Substitutions in an antibody Fv modelled against a DUF4440 domain-containing protein

The target was a DUF4440 domain-containing protein from Colwelliaceae, possibly one domain of a longer chain. Its site comprised neighbouring strands with adjoining loops and helices. All structures and binding effects were computed and would require experimental confirmation.

Target sequence: MMTLMKENIYKFIVLFLLCINSALADDKTIVELDATWAEMSRIVAEGDFSGLKAAYHPDAIFVSGSAKTSYSMDKAFLRWQQDFADTKAGKILAQVDFRLSSRMHNQNSAHETGMYHYFSIDEAGKRNDYYVQLEALFVKKSGKWLMMMEFQKSSSTKMQWDLLQ

Starting Fv: VH: EVQLVESGGGLVQPGGSLRLSCAASGFNGIIDLTHWVRQAPGKGLEWVASINENNGRTSYADSVKGRFTISADTSKNTAYLQMNSLRAEDTAVYYCARTVVPPEPNTNVILHFAYWGQGTLVTVSS VL: DIQMTQSPSSLSASVGDRVTITCRASQSNRYLLAWYQQKPGKAPKLLIYSADKLLSGVPSRFSGSRSGTDFTLTISSLQPEDFATYYCQQRYNFYTTTFGQGTKVEIK

Modelled complex:
């Protein structure tokens, strides 16, 4: 009775310690990914075009659900360059926020699905808002999470955005 | 119901320092820009500094660069103006003002200073 | 260099007069110019934004207009409560701005 109980307690303690270590590794990865998304929000809000380019892997792909096509992120950077310059000059006010619905990761790779809410305000005070279904792949390289794929899947609504927390 | 309240004004000697506070209440913005505007006795309005409280971006008038620092503590709904190396020409009533981006999407924004506090007096004199 | 000149510096008028104040801005973008009213001992009050848009609650006797780089605040029929100092403001972007020197409107 006592010897069998000690062996079972040891097995529970070892299993519990393994679960704690796995949960701590997941917590660290989630913290890193949350910081990576927060950094993307900062990059957009400050018009940090060099930070934008550095946030992506050199071979990263942009996928457009609306255009039903894909292309290198370099082409997306050219399309966004003027808006980043205007934001940096303070000519527009821009902000993006992210809310995730599905997260699959290990220590070095991540698949993240959710939405973004982007808005901009021009010099006339005109505000335009966009809610977009988003899918992203990340790789961790030399301690830094880099986006490998950004898939802007489809237009969405504020109502659907509000349901994500 | 929105309110801005300045505090921290007073008498200070040249070369001294003073910290002003702007406490905000009742605002429901998704982006808040806070501005400091001063008015010397018998003179006009002079913009001093601005901060975007959401991203921390700041800007300063040339007359105060390197001497004044604007900051914000969003957990206290309060913006600050740290004034160092004060000069006689810094004597003024200091107002805080706010530009607010509301939470409603696709709503036009008033970019100018729609909200003002009552002001706090700073006197720099021997 | 962005320059802004407000004129006149003061004027005297009677109740019922049409009053006109001019601000010359460095650029004609109507979206970047505003008008404020300030009474002694009080904070400024926004009247007109984006050159010609009246803030809610401001009397319709106030109007703003633009001709090139000249911006005008007009009070169509001056009331006793309109004796005050008026300022224009030009924004350069979301973060930098300047005020005009002011126009004091006094009772004649």
């Amino acid at each position: 009775m006592m010897t069998l109980m000690k062996e079972n307690i040891y097995k529970f303690i070892v299993l519990f310690l393994l679960c704690i270590n796995s949960a701590l590794a997941d917590d660290k990865t989630i913290v890193e990914l949350d910081a990576t998304w927060a950094e993307m929000s900062r990059i957009v809000a400050e018009g940090d075009f060099s930070g934008l380019k550095a946030a992506y892997h050199p071979d990263a792909i942009f996928v457009s659900g609306s255009a039903k096509t894909s292309y290198s992120m370099d082409k997306a950077f050219l399309r966004w360059q003027q808006d980043f310059a205007d934001t940096k000059a303070g000519k527009i006010l821009a902000q993006v926020d992210f809310r995730l619905s599905s997260r699959m990761h290990n220590q070095n790779s991540a698949h993240e699905t959710g939405m973004y809410h982007y808005f901009s305000i021009d010099e006339a005070g005109k505000r335009n808002d966009y809610y977009v279904q988003l899918e992203a792949l990340f790789v961790k390289k030399s301690g830094k999470w880099l986006m490998m794929m950004e898939f802007q899947k489809s237009s969405s609504t504020k109502m659907q955005w509000d349901l994500l927390q | 119901e929105v309110q801005l309240v300045e505090s921290g004004g007073g008498l200070v000697q040249p070369g001294g320092s003073l910290r002003l506070s702007c406490a905000a209440s009742g605002f429901n913005g998704i982006i808040d820009l806070t501005h400091w505007v001063r008015q010397a006795p018998g003179k006009g309005l002079e913009w001093v500094a601005s901060i975007n409280e959401n991203n921390g971006r700041t800007s300063y008038a040339d007359s105060v660069k390197g001497r004044f620092t604007i900051s914000a503590d969003t957990s206290k709904n309060t913006a600050y103006l740290q004034m160092n190396s004060l000069r006689a020409e810094d004597t003024a009533v200091y107002y805080c003002a706010r530009t607010v981006v509301p939470p409603e999407p696709n709503t036009n924004v008033i970019l100018h200073f729609a909200y003002w506090g009552q002001g706090t007096l700073v006197t720099v004199s021997s | 260099d962005i320059q802004m000149t407000q004129s006149p510096s003061s004027l005297s008028a009677s109740v019922g007069d049409r009053v006109t104040i001019t601000c010359r801005a460095s650029q004609s973008n109507r979206y970047l110019l505003a008008w404020y009213q300030q009474k002694p001992g009080k904070a400024p009050k926004l009247l007109i934004y984006s050159a010609d848009k009246l803030l809610s609650g401001v009397p319709s006797r106030f109007s703003g207009s633009r001709s090139g780089t000249d911006f005008t605040l007009t009070i169509s029929s001056l009331q006793p409560e309109d004796f005050a100092t008026y300022y224009c403001q030009q924004r350069y972007n979301f973060y930098t701005t300047t005020f005009g020197q002011g126009t004091k409107v006094e009772i004649k």

The site centred on target residues 87–95 and 119–131, where hydrophobic L93, F119 and I121 lay among charged residues. Numbering is sequential along each chain. Binder residues are marked VH or VL, and unmarked residues belong to the target. Each trial modified the template, the best design up to that point.

Trial 1 combined P to Y at VH position 102 with N to I at VL position 93. The proline backbone had hydrogen-bonded to R127, while the asparagine had bonded to the A89 backbone and rested against G90. The complex was predicted to form far less readily, and no reliable binding pose emerged. Isoleucine cannot supply a side-chain hydrogen bond and tyrosine adds bulk, but neither was tested alone.

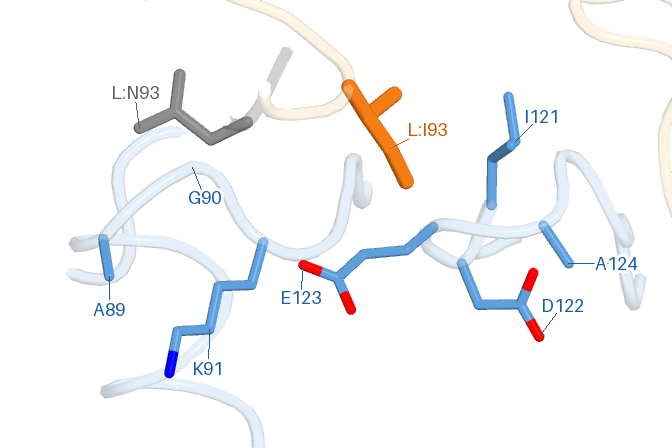
VL N to I at position 93, overlaid on the template pose near A89, G90 and K91, with the old side chain gray, the new orange and target residues blue. The close-ups each come from a single predicted structure, whose polar contacts are dashed; the description keeps to bonds found in a majority of the models.

Trial 2 changed D to Y at VH position 32, in CDR-H1, where aspartate had made no persistent target contact. Predicted binding was enhanced, and the variant became the template. Tyrosine made no persistent contact either, although VL F94 now reached D122. The benefit was presumably indirect, perhaps through loop shape or removal of a charge.

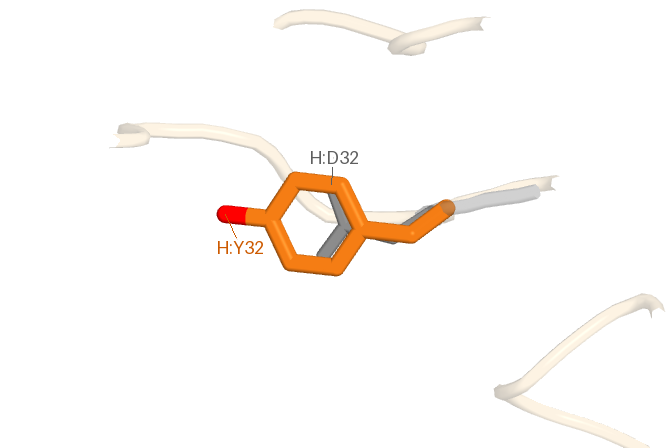
VH D to Y at position 32, with no target residue near enough to draw.

Trial 3 introduced E to M at VH position 104 and P to G at position 105, in CDR-H3. The glutamate backbone had bonded to R127, and the proline had packed against D129 and K158. The pair was computed to be detrimental and was discarded. Methionine kept the backbone bond, but glycine only grazed R127 and D129, and VH N106 lost its bond to the D129 backbone. Greater flexibility may have loosened the loop, though either substitution could have contributed.

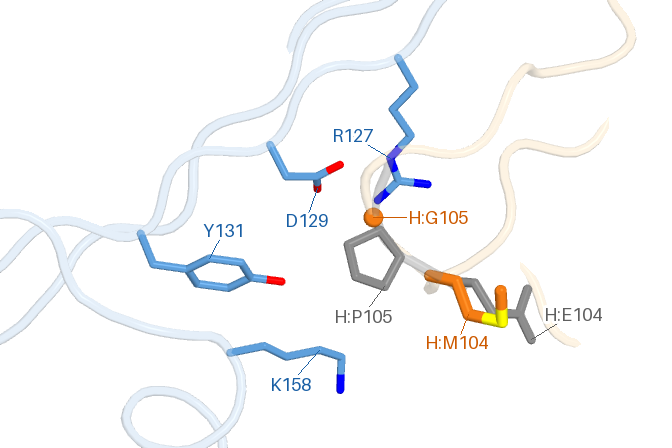
VH E to M at position 104 and P to G at 105, near R127, D129 and K158.

Trial 4 changed F to Q at VL position 94, in CDR-L3. Phenylalanine had formed a main-chain bond with G90 and contacted K91, I92, L93, I121 and D122. Binding was expected to match the template's, so the template stayed. Glutamine retained the G90 bond and the I92 and L93 contacts, and bonded to the K91 backbone. VH L111 gained contact with I121, possibly compensating for the missing ring.

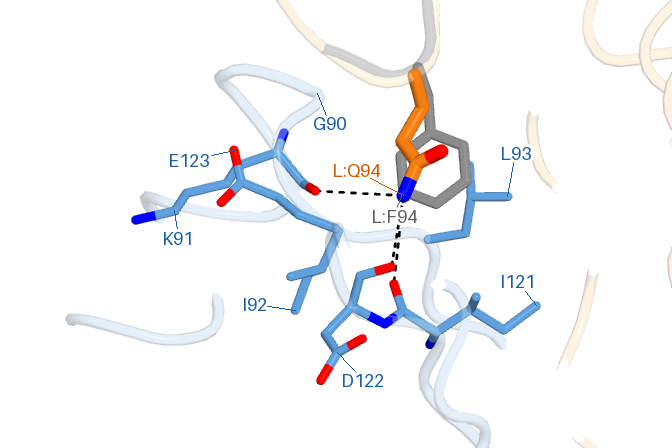
VL F to Q at position 94, beside G90–L93 and I121.

Trial 5 paired E to D at VH position 104 with P to L at position 105, altering the residues that engaged R127, D129 and K158. In predicted binding, this was a step backward. Both replacements preserved those contacts, leaving no local explanation. Elsewhere VL Y95 gained L93, but VH I31, VH L111 and VL F94 lost Q95, E123 and D122, respectively, suggesting a shifted fit.

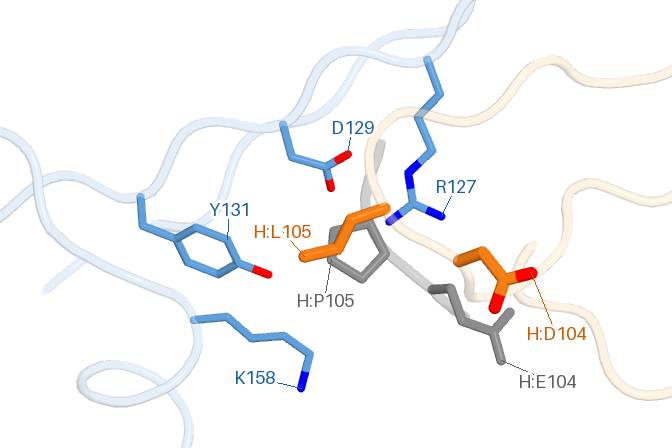
VH E to D at position 104 and P to L at 105, near R127, D129 and K158.

Trial 6 combined L to R at VH position 33, which had touched target L93, with N to A at VL position 93, which had engaged A89 and G90. The variant performed worse than the template in the model. Arginine found no stable target partner, and alanine kept only the G90 contact. The missing A89 bond or a poorly accommodated charge could have been responsible.

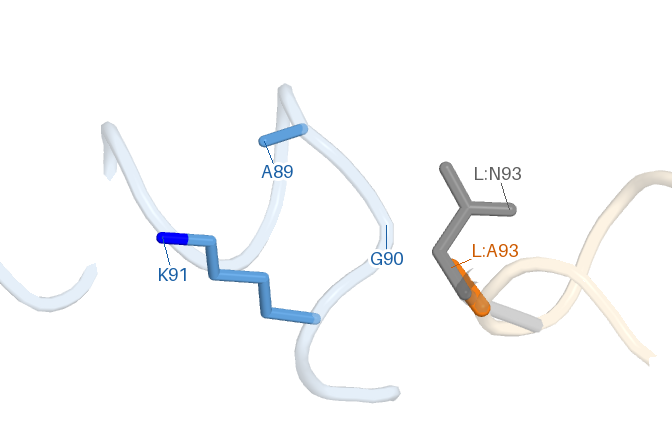
VL N to A at position 93, beside A89, G90 and K91.

Trial 7 changed L to I at VH position 33, again replacing the leucine that touched target L93. The complex was predicted to form as readily, and leucine was retained. Isoleucine lost the contact, suggesting that its loss alone did not explain trial 6.

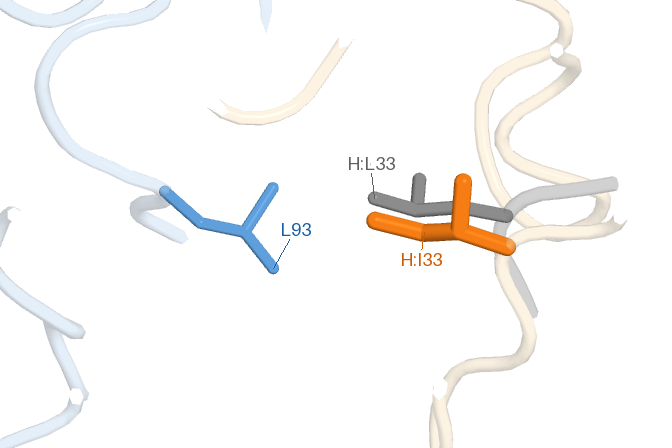
VH L to I at position 33, near target L93.

Trial 8 introduced T to I at VH position 99 and L to P at position 111, both in CDR-H3. Threonine had lacked a lasting target contact, whereas leucine had lain against E123 and G125. Computed binding was enhanced, and both substitutions entered the template. Isoleucine remained off the target, and proline touched only G125. However, VH N108 gained a bond to the R127 backbone, VH V109 packed against G125 and VL Y31 against E123, while VH I31 lost Q95. The pair may have shaped the loop to follow the target strand, but their contributions were not separated.

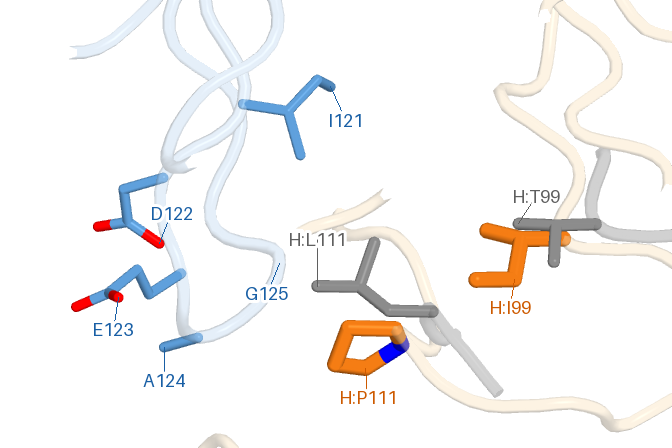
VH T to I at position 99 and L to P at 111, with target I121–G125.

Trial 9 changed N to L at VL position 29, a CDR-L1 residue that had hydrogen-bonded to E123. The substitution was predicted to be neutral and was not kept. Leucine did not engage the target, but VL L32 now contacted E123, perhaps offsetting the lost bond.

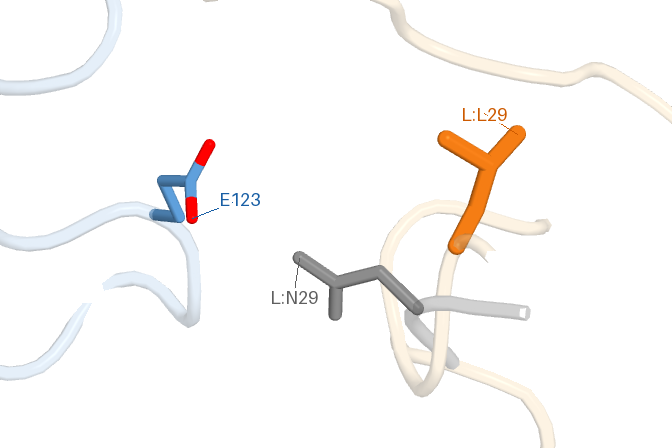
VL N to L at position 29, near E123.

Trial 10 paired F to L at VL position 94 with Y to R at position 95. The phenylalanine had spanned G90–L93, I121 and D122, and the tyrosine had covered G90 and L93. Binding was expected to be weaker than the template's. Leucine kept the G90 bond and touched only I92 and L93, while arginine exchanged the tyrosine's packing for a bond to the K88 backbone. VH R57 switched from the T87 backbone to that of E46. Because VL position 94 had tolerated glutamine, the new arginine was the likelier cause, although it was not isolated.

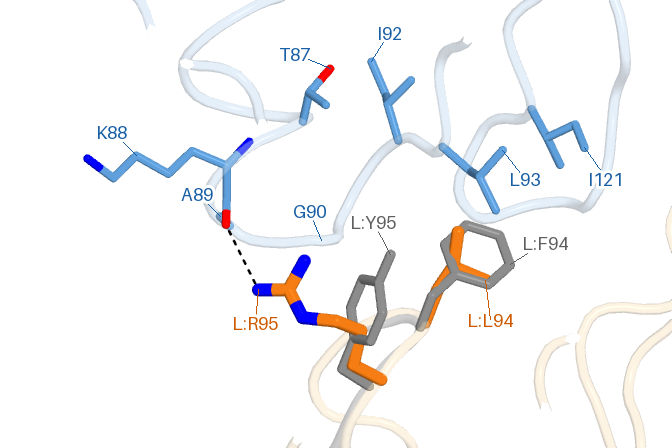
VL F to L at position 94 and Y to R at 95, near K88, G90, I92 and L93.

Trial 11 combined P to E at VH position 105, which had contacted D129 and K158, with F to Y at VL position 94, which had bridged both target segments. The prediction showed neither gain nor loss, and neither was adopted. Glutamate maintained the proline's contacts. Tyrosine lost I121 but bonded to the D122 and G125 backbones, possibly an even exchange.

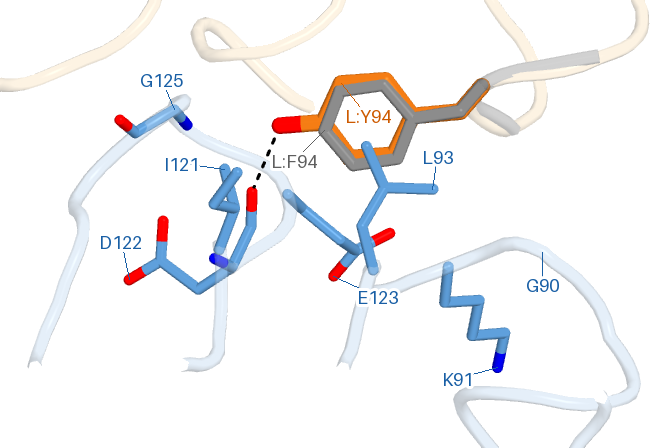
VL F to Y at position 94, near G90, L93, D122 and G125.

Trial 12 changed I to E at VH position 30, which had rested on F119. The variant performed on par with the template in the model and was set aside. Glutamate still touched F119 and formed a salt bridge with R127, but repulsion from nearby D97 may have cancelled the benefit.

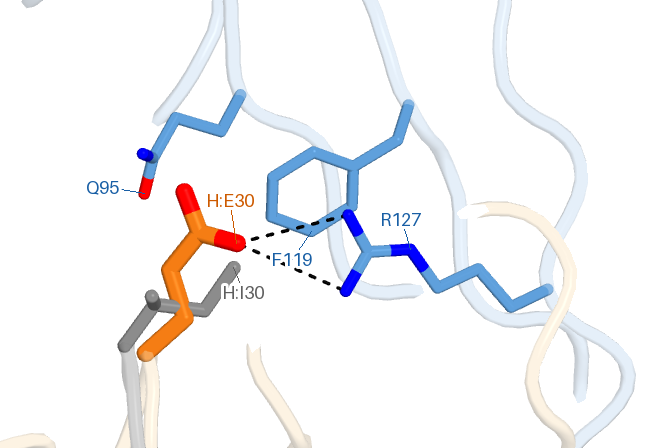
VH I to E at position 30, near Q95, F119 and R127.

Trial 13 changed P to I at VH position 102, whose backbone had bonded to R127. The complex was computed to form as readily, and proline stayed. The bond survived, presumably because it did not require the proline ring.

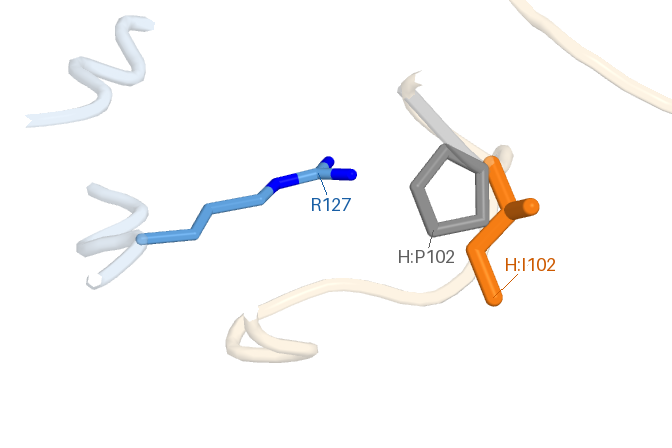
VH P to I at position 102, beside R127.

Trial 14 paired P to T at VH position 102 with N to M at position 106. These residues had bonded to R127 and D129, respectively. No net effect on binding was predicted, and the template was unchanged. Both residues retained their backbone bonds, and methionine's packing against N128 and D129 may have replaced the asparagine's side-chain bond.

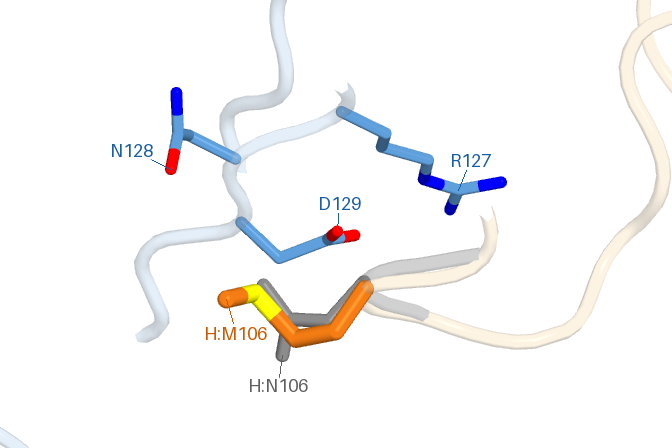
VH N to M at position 106, beside R127, N128 and D129.

Trial 15 introduced Y to D at VL position 31, which had touched E123 and A124, and Y to F at VL position 95, which had covered G90 and L93. The pair was modelled as neutral and was not retained. Phenylalanine preserved its contacts, suggesting the hydroxyl was dispensable. Aspartate disengaged and VL N29 lost its E123 bond, but VL R30 formed a possibly compensating salt bridge with E123.

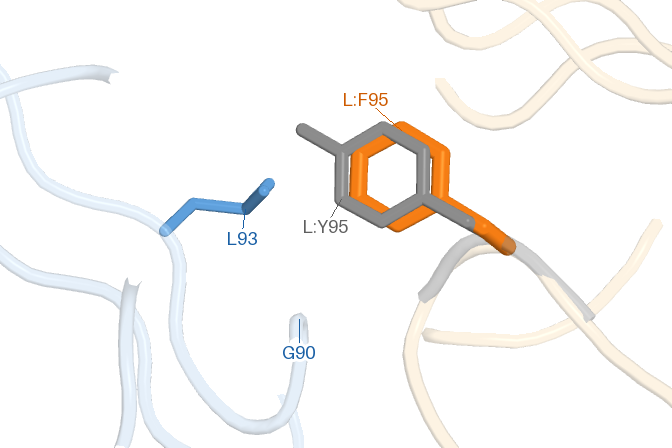
VL Y to F at position 95, beside G90 and L93.

The best design came from trial 8 and carried three VH substitutions: D to Y at position 32, T to I at 99 and L to P at 111. It was predicted to bind far better than the starting Fv, with a confidently modelled interface.

Final Fv: VH: EVQLVESGGGLVQPGGSLRLSCAASGFNGIIYLTHWVRQAPGKGLEWVASINENNGRTSYADSVKGRFTISADTSKNTAYLQMNSLRAEDTAVYYCARIVVPPEPNTNVIPHFAYWGQGTLVTVSS VL: DIQMTQSPSSLSASVGDRVTITCRASQSNRYLLAWYQQKPGKAPKLLIYSADKLLSGVPSRFSGSRSGTDFTLTISSLQPEDFATYYCQQRYNFYTTTFGQGTKVEIK

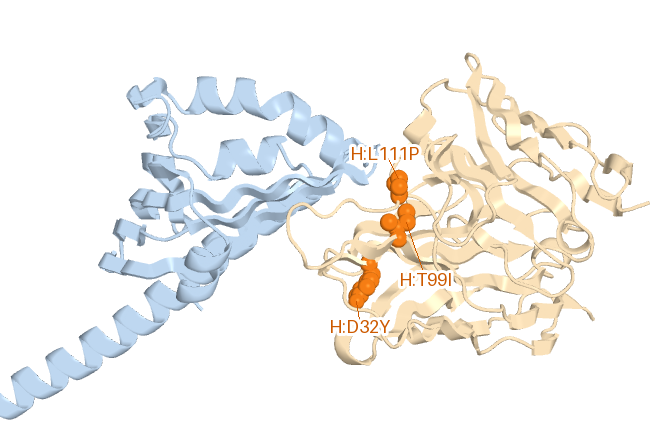
The final complex, with the target pale blue, the binder pale orange and substituted side chains as orange spheres.

Overall, the predictions favored a CDR-H3 that followed target G125–D129, hydrogen-bonding through VH positions 102, 104, 106, 108 and 109. Hydrophobic VH residues at 30, 31, 101 and 109 covered F119 and I121, while VH R57 and VL N93 supplied polar bonds to the T87–A89 backbone. VL position 94 held its G90 bond with aromatic or polar side chains, and position 95 suited an aromatic ring against G90 and L93. The gains came with VH Y32 and the VH I99 and P111 pair, apparently by improving contacts elsewhere, whereas added salt bridges brought no net predicted advantage. The predictions argued against replacing VL N93 or VH E104, placing arginine at VL 95 or VH 33, and putting tyrosine at VH 102 or glycine or leucine at VH 105, although each was tested only in combination.